# Side-chain chemistry at a nanobody interface with a Dyella DUF1311 protein

A largely helical surface that mixes charged, polar and nonpolar groups poses a chemical problem: a binder must cover exposed carbon while replacing the hydrogen bonds that neighbouring groups made with water. The site examined here, on a DUF1311 domain-containing protein from Dyella, presented this problem to a nanobody. All structures and binding effects described were computed, not measured.

Target sequence: MKTARLNTLLASLLLIGPAAAQVASYDCANAATSTERAICASPSLGRKDVMVTTYYDLLLHLKPATAGMAYREFDDRLRNEQRQFLATRNACGANTSCLEKSYDDRLAVLRKTVGRNAAVVFDRPTTP

Starting nanobody sequence: QVQLVESGGGLVQAGGSLRLSCAASGNLDNLLAMGWYRQTPGSQRELVATIIAENGRFAGNTNYVDSVKGRFTISGDNAKNTVYLQMSSLKPEDTAVYYCNLNIALPDLYRSSEYWGQGTQVTVSS

Here is the predicted structure of the unmutated complex.
Amino acid sequence: MKTARLNTLLASLLLIGPAAAQVASYDCANAATSTERAICASPSLGRKDVMVTTYYDLLLHLKPATAGMAYREFDDRLRNEQRQFLATRNACGANTSCLEKSYDDRLAVLRKTVGRNAAVVFDRPTTP
Amino acid sequence: QVQLVESGGGLVQAGGSLRLSCAASGNLDNLLAMGWYRQTPGSQRELVATIIAENGRFAGNTNYVDSVKGRFTISGDNAKNTVYLQMSSLKPEDTAVYYCNLNIALPDLYRSSEYWGQGTQVTVSS
């Protein structure tokens, strides 16, 4: 009877199911740090990571035509704030509660920054 | 490109003290944080303490696992690129291999690299 071989093959197929890989702003199969792997293991953190990166990238592309030094100061501040977020985030290690707070705090800041800069993004109608 | 050298481990009686050191060398551009983890056989590495770097300098912002708060202190020496873990009131459950950890931002500012020391054994006897 070859019934045991068939059951073994079916069990093997069930074990080949998708890994617990989650969506993040980077390729989770190649996550390089313990913090990045922990983010990938949490659907909530992965979602928030994509949101943070999306807001950050949006703000990097807000470029007033003739802002001069004001735009450079904005860009420098944005990059410095993002670096500070990474430092705070990575100081959590793999602690999920610490990571959740870090991401929530960062999202609040980014959303506020987008709101303050909305006028730069939208054309204003000329006065008749 | 980054190397970490730990020192200061050893055998100590419960209630005693030890000071761990971790000297960092190599390219430390975009340093985010340094810290200490510990590991016992059969367990994952556990975060013990971290110190955040701001503009490449240790700024005093620190984080601790609850089990060591009030007993362990992490500090940094910017001139030596070295972090210390002062461990006081040691308990047998603090027995572990302690690893220094260092994180550096990648240019995209959403990914990072991490580096580990070789580990130093701390044994607390009752």
């Amino acid at each position: 009877m070859k019934t045991a071989r068939l059951n073994t093959l079916l069990a093997s197929l069930l074990l080949i199911g998708p890994a617990a890989a989650q969506v993040a702003s980077y390729d989770c199969a190649n996550a390089a740090t313990s913090t990045e792997r922990a983010i990938c293991a949490s659907p909530s953190l992965g979602r928030k990571d994509v949101m943070v990166t999306t807001y950050y990238d949006l703000l990097l592309h807000l470029k007033p035509a003739t802002a001069g030094m004001a735009y450079r100061e904005f860009d420098d501040r944005l990059r410095n704030e993002q670096r500070q977020f990474l430092a705070t985030r990575n100081a959590c290690g793999a602690n999920t509660s610490c990571l959740e707070k870090s991401y929530d705090d960062r999202l609040a800041v980014l959303r506020k920054t987008v709101g303050r800069n909305a006028a730069v993004v939208f054309d204003r109608p000329t006065t008749p | 490109q980054v190397q970490l050298v730990e020192s200061g481990g050893g055998l100590v009686q419960a209630g005693g003290s030890l000071r761990l050191s971790c000297a960092a060398s190599g390219n430390l551009d975009n340093l985010l944080a340094m810290g200490w983890y510990r590991q016992t056989p059969g367990s994952q590495r556990e975060l013990v303490a971290t110190i955040i770097a701001e503009n490449g300098r240790f700024a005093g912002n620190t984080n601790y696992v609850d089990s060591v708060k009030g007993r362990f202190t992490i500090s940094g020496d910017n001139a030596k690129n070295t972090v210390y873990l002062q461990m006081s009131s040691l308990k047998p459950e603090d027995t572990a291999v302690y690893y220094c950890n260092l994180n550096i931002a990648l240019p995209d500012l959403y990914r990072s690299s991490e580096y580990w020391g070789q580990g130093t054994q701390v044994t607390v006897s009752s």

Residues were numbered sequentially along each chain, without an antibody numbering scheme. Every substitution was in the binder, and each variant derived from the best design up to that point, termed the parent sequence.

## CDR3 and its neighbouring loops

The first variant changed Leu109 to Ile, Tyr110 to Leu, Arg111 to Phe and Ser112 to Phe, all in CDR3. Leu109 had rested against target Tyr56, Arg79 and Gln82, Tyr110 against target Ser25 and Thr53, and Arg111 against target Tyr26. Ser112 had hydrogen-bonded to target Glu36 and Asn90. The predicted interaction suffered greatly. No reliable binding geometry emerged, although a phenyl ring seemed ill suited to serine's polar surroundings.

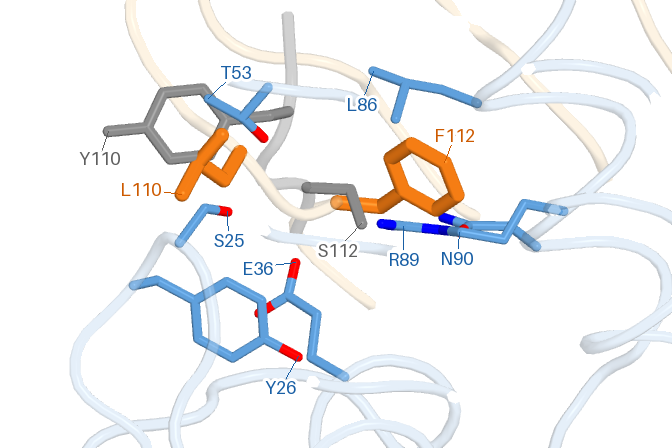
Tyr110 to Leu and Ser112 to Phe overlaid on the parent pose, with old side chains gray, new ones orange and target residues, including Glu36, Thr53 and Asn90, blue. Each close-up shows one of several predicted models, with close polar atoms joined by dashes; the text follows the consensus of the predictions, so the two can differ.

The next combined Asn30 to Gln, Asn103 to His, Ser112 to His and Glu114 to Thr. Binder Asn30 had grazed target Arg83, Asn103 and Ser112 had bonded to target Asn90, and Glu114 had engaged target Thr33, Ser34 and Arg37. This form was predicted to grip far less tightly. It could not be placed with confidence, perhaps because the histidines crowded target Asn90.

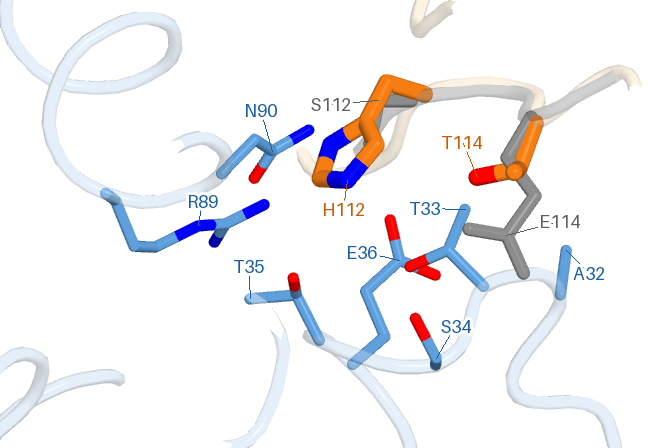
Ser112 to His and Glu114 to Thr overlaid on the parent pose, near target Ser34, Glu36 and Asn90.

Ile52 to Thr and Glu54 to Gly, in CDR2, accompanied Asp108 to Ser and Arg111 to His. Ile52 had covered target Ala87, Thr88 and Ala91, while the others had met target Gln84, Tyr56 (lightly) and Tyr26, respectively. With these substitutions, modelled binding declined. Thr52 retained only Ala87 and Gly54 lost contact, whereas Ser108 still grazed Tyr56 and His111 added target Glu36. A more polar position 52 may have covered the helix less favourably.

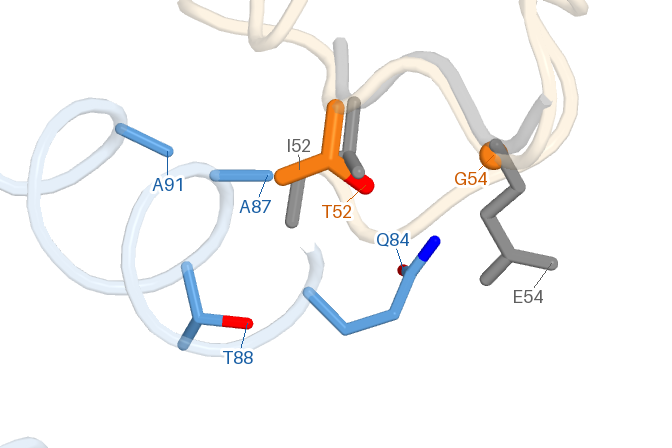
Ile52 to Thr and Glu54 to Gly beside target Gln84, Ala87, Thr88 and Ala91.

Another variant carried Leu106 to Gly, Leu109 to Gly and Ser113 to Asp. Leu106 had lacked a steady partner and Ser113 had brushed target Thr33, whereas Leu109 had lain against target Tyr56, Arg79 and Gln82. The computed interaction suffered severely. Gly109 kept its backbone hydrogen bond to Gln82 but none of the packing, and the other positions remained peripheral. Loss of leucine's nonpolar surface at 109, possibly with added loop flexibility, was the likeliest cause.

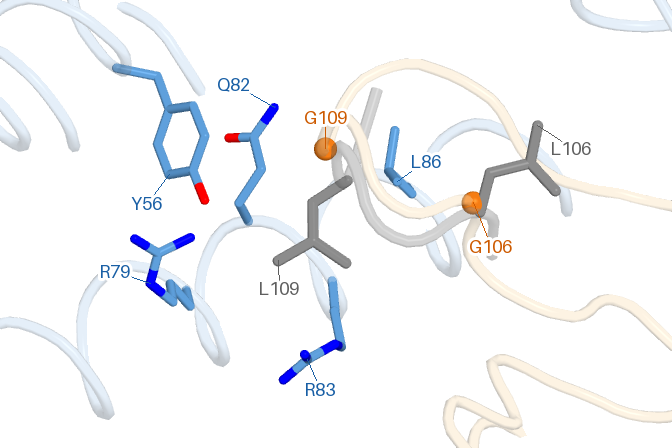
Leu109 to Gly and Leu106 to Gly with target Tyr56, Arg79 and Gln82.

Leu109 to Ala, Tyr110 to Phe and Ser112 to Thr altered residues that had touched target Arg79, Thr53 and Glu36, respectively, among others. The expected grip was much looser. Ala109 packed only against target Tyr56, Phe110 lost a backbone bond to target Arg89, and Thr112 kept target Asn90 but released Glu36. Shortening residue 109 again appeared costly, though its effect was not isolated.

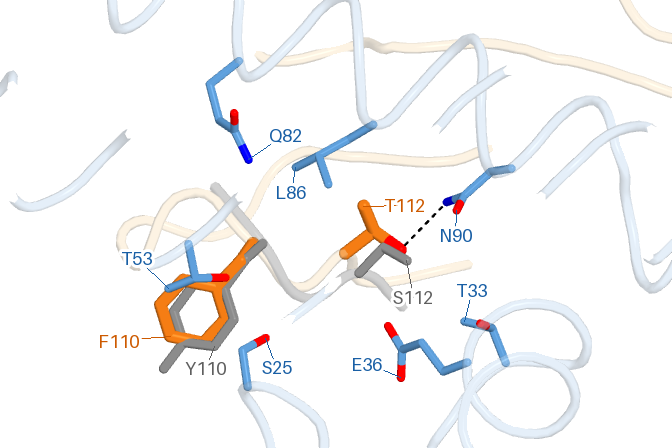
Tyr110 to Phe and Ser112 to Thr with target Glu36, Thr53 and Asn90.

## The helix face around target Ala87

Leu32 to Ile, in CDR1, was joined by Ile52 to Asn and Glu114 to Asp. Leu32 had covered target Arg83, Leu86 and Ala87, Ile52 had shared Ala87, and Glu114 had formed a salt bridge with target Arg37. When these entered the parent sequence, predicted binding declined. Ile32 preserved its contacts, but Asn52 reached only Ala87, Asp114 lost the salt bridge, and binder Thr50 and Asn63 lost their bonds to the target Ala91 backbone. Polarity at 52 and shorter reach at 114 were both plausible causes.

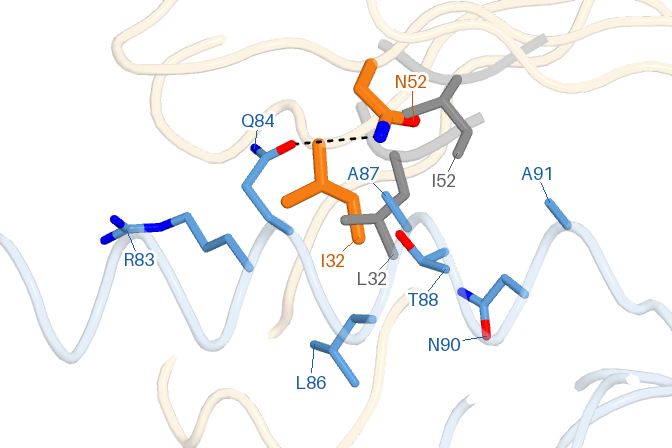
Leu32 to Ile and Ile52 to Asn against target Arg83, Leu86, Ala87 and Ala91.

Leu32 to Phe, Thr50 to Phe and Glu114 to Ile came next. Leu32 had adjoined target Leu86, while Thr50 and Glu114 had hydrogen-bonded to target Ala91 and Ser34, respectively. The modelled interaction suffered heavily, and no dependable pose was found. The rings may have been too bulky for the helix face, and none of the new side chains could form those hydrogen bonds.

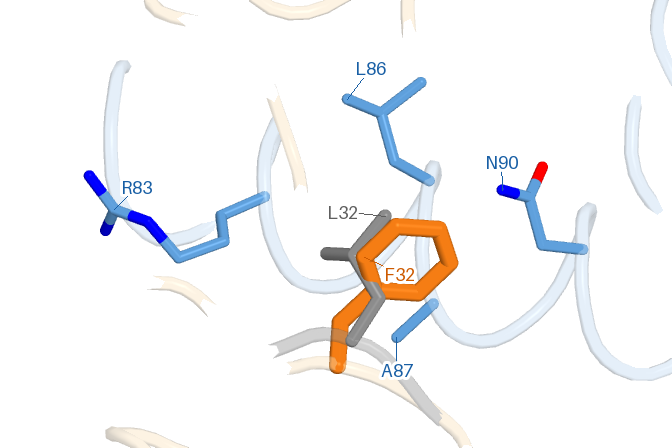
Leu32 to Phe overlaid on the parent pose, near target Arg83, Leu86 and Ala87.

A further variant comprised Ile52 to Val, Glu54 to Thr and Tyr110 to Phe. Ile52 had spanned target Ala87, Thr88 and Ala91, Glu54 had touched target Gln84, and Tyr110 had met target Ser25 and Thr53. This form was predicted to grip more tightly and became the parent sequence. Val52 touched only Ala87, Thr54 retained Gln84, and Phe110 lay against target Thr53 and Tyr56. Valine made the same contact as threonine and asparagine had, suggesting that nonpolar character mattered more than reach, although no substitution could be credited individually.

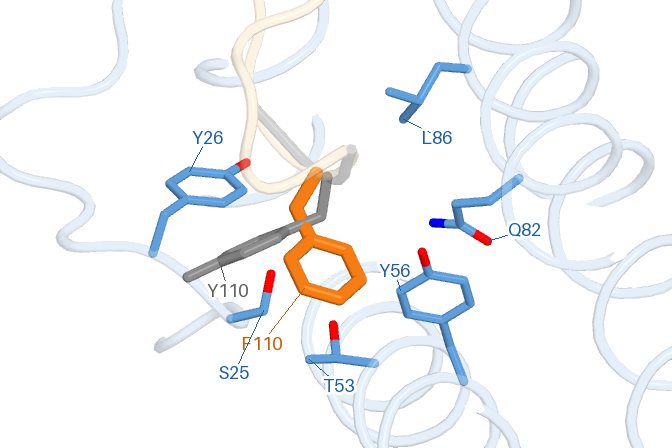
Tyr110 to Phe among target Ser25, Thr53 and Tyr56.

Val52 to Lys, Thr54 to Ile and Ser112 to Ala followed. Val52 and Thr54 had contacted target Ala87 and Gln84, and the Ser112 hydroxyl had bonded to target Glu36 and Asn90. On their introduction, computed binding declined. Lys52 gained a hydrogen bond to target Thr88 and Ile54 kept Gln84, but Ala112 retained only a backbone bond to Glu36. Losing the link to Asn90, or placing a charge at 52, may have outweighed the gain.

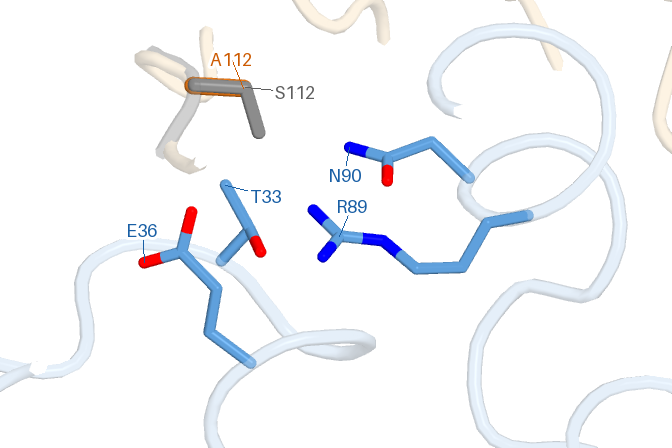
Ser112 to Ala near target Glu36, Arg89 and Asn90.

Ala33 to Gly and Leu106 to Gly were combined with the reversions Thr54 to Glu and Phe110 to Tyr. Ala33 had skimmed target Ala87 and Ala91, Leu106 had no stable partner, Thr54 had touched target Gln84, and Phe110 had covered target Thr53 and Tyr56. The predicted interaction benefited, and all four substitutions passed into the parent sequence. Tyr110 kept the ring contacts and hydrogen-bonded to target Asp57, while the other new residues made no steady contact. Binder Arg111 formed a salt bridge with target Glu36, which Ser112 released. The glycines may have let the loops settle differently, but their contribution could not be separated from the hydroxyl's.

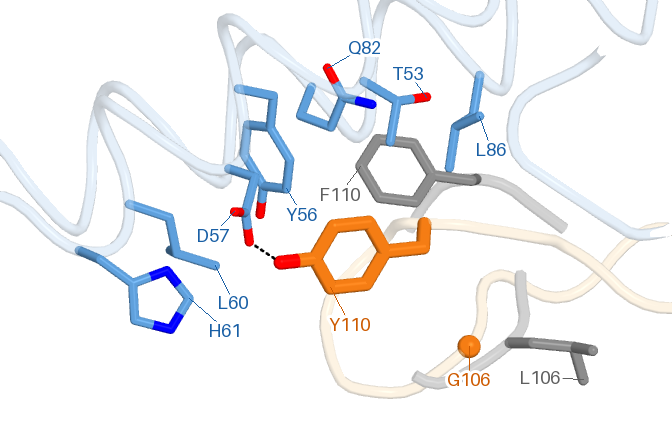
Phe110 to Tyr and Leu106 to Gly with target Thr53, Tyr56 and Asp57.

## The surface around target Glu36 and Gln82

The next variant introduced Leu32 to Met, Asp108 to Glu, Leu109 to Glu and Ser112 to Arg. Both leucines had contacted target Arg83 and Leu86, the Asp108 backbone had bonded to target Tyr56, and Ser112 to target Asn90. The modelled grip was far weaker, with no trustworthy pose. A carboxylate in leucine's place and a long cation in serine's were both plausible liabilities.

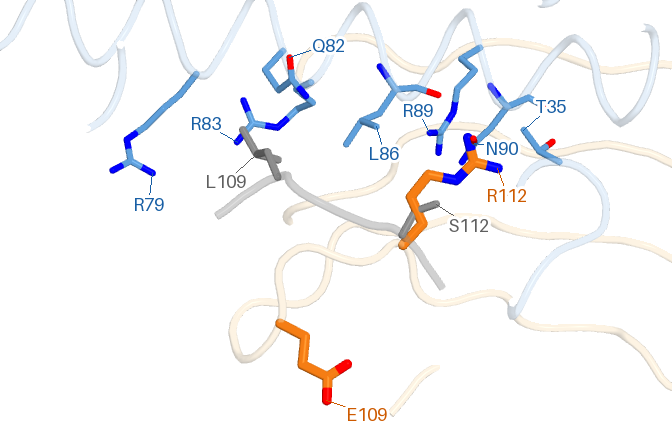
Leu109 to Glu and Ser112 to Arg overlaid on the parent pose, near target Gln82, Leu86 and Asn90.

Tyr110 to Asn, Arg111 to Gly and Ser112 to Gly changed consecutive CDR3 residues. Tyr110 had engaged target Thr53, Tyr56 and Asp57, Arg111 had held target Tyr26, Asn30 and Glu36, and Ser112 had bonded to target Asn90. With this set in place, predicted binding declined steeply. Asn110 found no steady partner, the glycines made only glancing contacts, and binder Leu109 lost its backbone bond to target Gln82. The loop had apparently lost much of its anchorage.

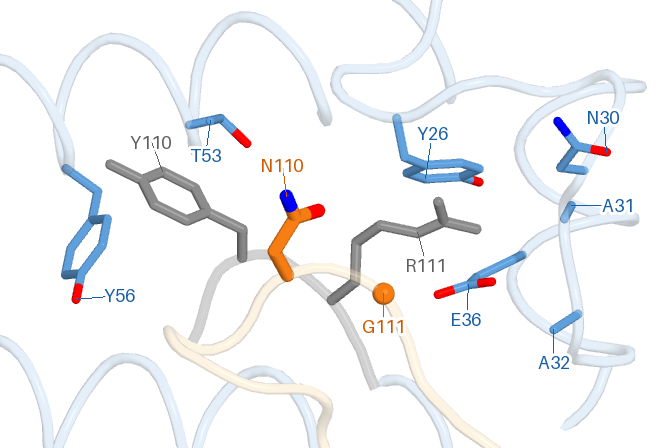
Arg111 to Gly and Tyr110 to Asn with target Tyr26, Glu36, Thr53 and Tyr56.

Ala105 to Leu, Leu109 to Met and Ser112 to Asp were tested together. Ala105 had grazed target Leu86, Leu109 had nestled among target Arg79, Gln82, Arg83 and Leu86, and Ser112 had bonded to target Asn90. The computed interaction suffered greatly. Leu105 and Met109 touched the target only lightly. Asp112 kept the Asn90 bond and paired with target Arg89, but sat close to target Glu36. Repulsion between the acids and poorer packing at 109 probably outweighed the new salt bridge.

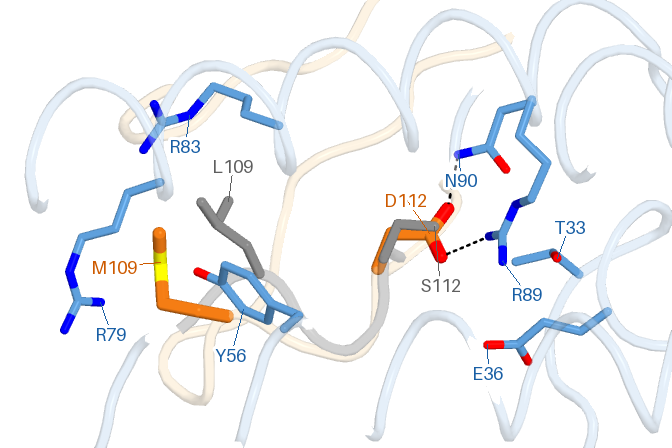
Leu109 to Met and Ser112 to Asp with target Glu36, Arg83, Arg89 and Asn90.

## The patch around target Thr53 and Tyr56

Thr50 to Met accompanied Asp108 to Glu, Leu109 to Thr and Tyr110 to Met. The old residues had hydrogen-bonded to target Ala91, Tyr56, Gln82 and Asp57, respectively, with 108 and 109 using their backbones. This form was expected to grip less tightly. The pose shifted: Met50 lay on target Ala87 and Ala91, Glu108 brushed target Tyr26 and Asp27, Thr109 met Tyr56, and Met110 reached target Asp49, Val52, Phe85 and Tyr103. The new packing seemingly did not repay the lost bonds.

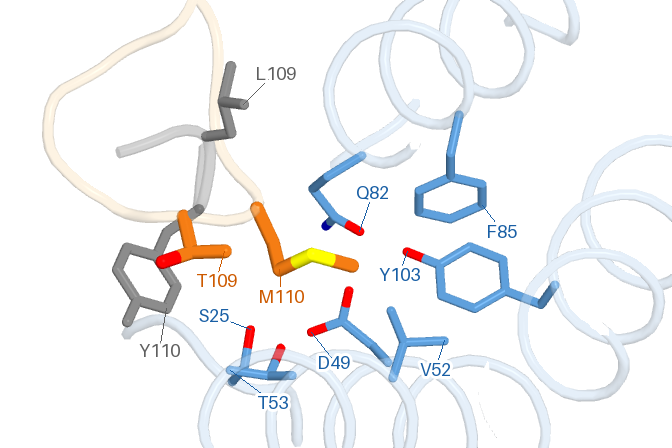
Tyr110 to Met and Leu109 to Thr with target Asp49, Val52, Phe85 and Tyr103.

Another variant contained Leu32 to Tyr, Asn55 to Gln, Asp108 to Phe and Tyr110 to Phe. Leu32 had covered target Arg83, Leu86 and Ala87, Asn55 had skimmed target Asn80, and Asp108 and Tyr110 had both contacted target Tyr56. When these were introduced, modelled binding fell sharply, and the geometry was too uncertain to assign contacts. Because Phe110 had been tolerated earlier, the rings at 32 and 108 were the stronger suspects.

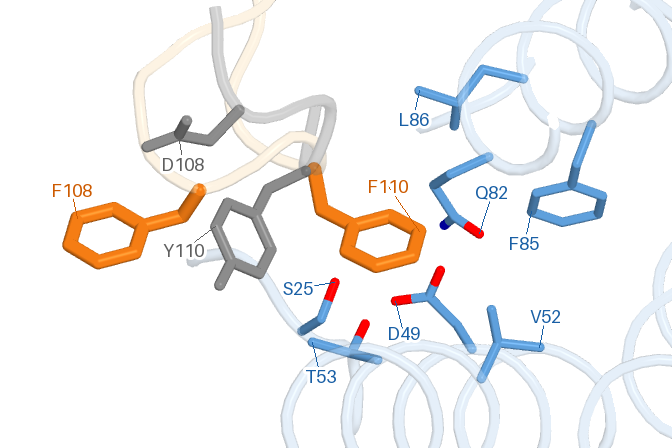
Tyr110 to Phe and Asp108 to Phe with target Thr53, Gln82 and Phe85.

Val52 to Phe was combined with Ile104 to Ser and Tyr110 to Phe. Val52 had touched target Ala87, Ile104 had no steady target contact, and Tyr110 had bonded to target Asp57. The predicted interaction suffered severely. Phe52 spread over target Ala87, Thr88 and Ala91, while binder Leu32 lost Ala87 and binder Thr50 lost Ala91. Phe110 kept its packing without the Asp57 bond. The ring at 52 may have displaced its neighbours; the contacts did not reveal any effect of Ser104.

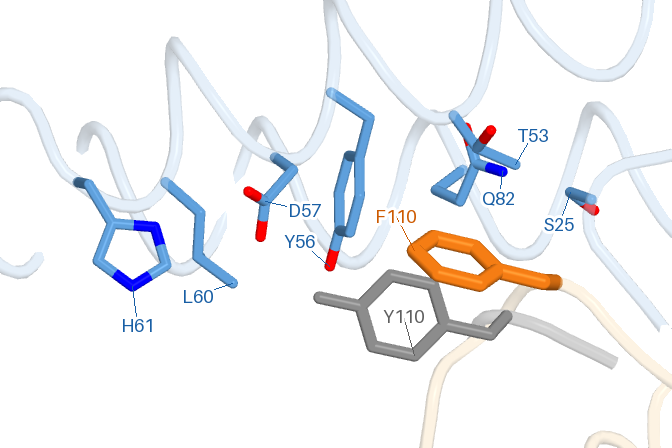
Tyr110 to Phe beside target Thr53, Tyr56 and Asp57.

Asp108 to Trp, Tyr110 to Met and Arg111 to Asn replaced residues that had made polar contacts with target Tyr56, Asp57 and Glu36, respectively. The computed grip was much weaker. Trp108 only grazed Tyr56, Met110 kept just target Thr53, and Asn111 just target Tyr26. Binder Leu109 also withdrew from target Arg83 and Leu86, suggesting that these CDR3 contacts depended on one another.

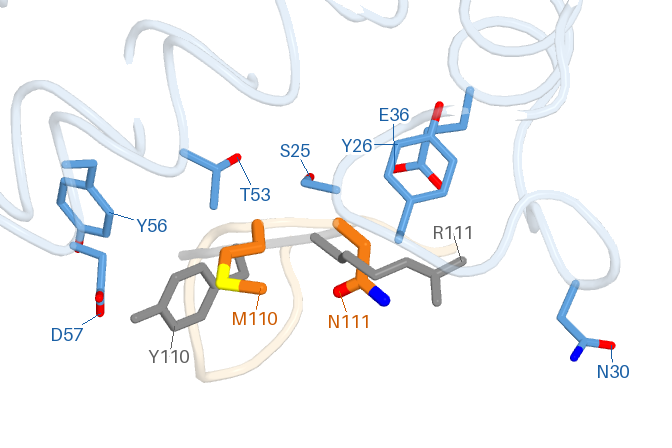
Tyr110 to Met and Arg111 to Asn with target Tyr26, Glu36, Thr53 and Asp57.

## The whole interface

The design with the best predicted binding arose from the tenth variant. It differed from the start by Ala33 to Gly, Ile52 to Val and Leu106 to Gly, since positions 54 and 110 had reverted.

Final nanobody sequence: QVQLVESGGGLVQAGGSLRLSCAASGNLDNLLGMGWYRQTPGSQRELVATIVAENGRFAGNTNYVDSVKGRFTISGDNAKNTVYLQMSSLKPEDTAVYYCNLNIAGPDLYRSSEYWGQGTQVTVSS

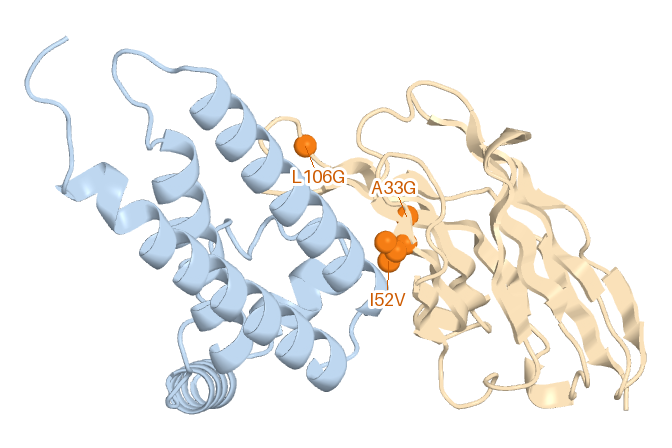
The final complex, with the target pale blue, the binder pale orange and side chains differing from the start as orange spheres.

The predictions favoured an interface carried largely by CDR3. Leucine at 109 fitted the target helix from Arg79 to Leu86, and an aromatic ring at 110 covered target Thr53 and Tyr56, with tyrosine also reaching target Asp57. Arginine at 111 paired with target Glu36, while serine at 112 and asparagine at 103 hydrogen-bonded to target Asn90. Around target Ala87 and Ala91, the preferred designs had modest aliphatic side chains at 32 and 52, with Thr50 and Asn63 bonding to the target backbone.

The predictions disfavoured variants with aromatic bulk at binder positions 32, 50, 52 or 108, polarity at 52, or any tested replacement of Leu109, Arg111, Ser112 or Glu114. Because substitutions always came in groups, each positional preference remained an inference.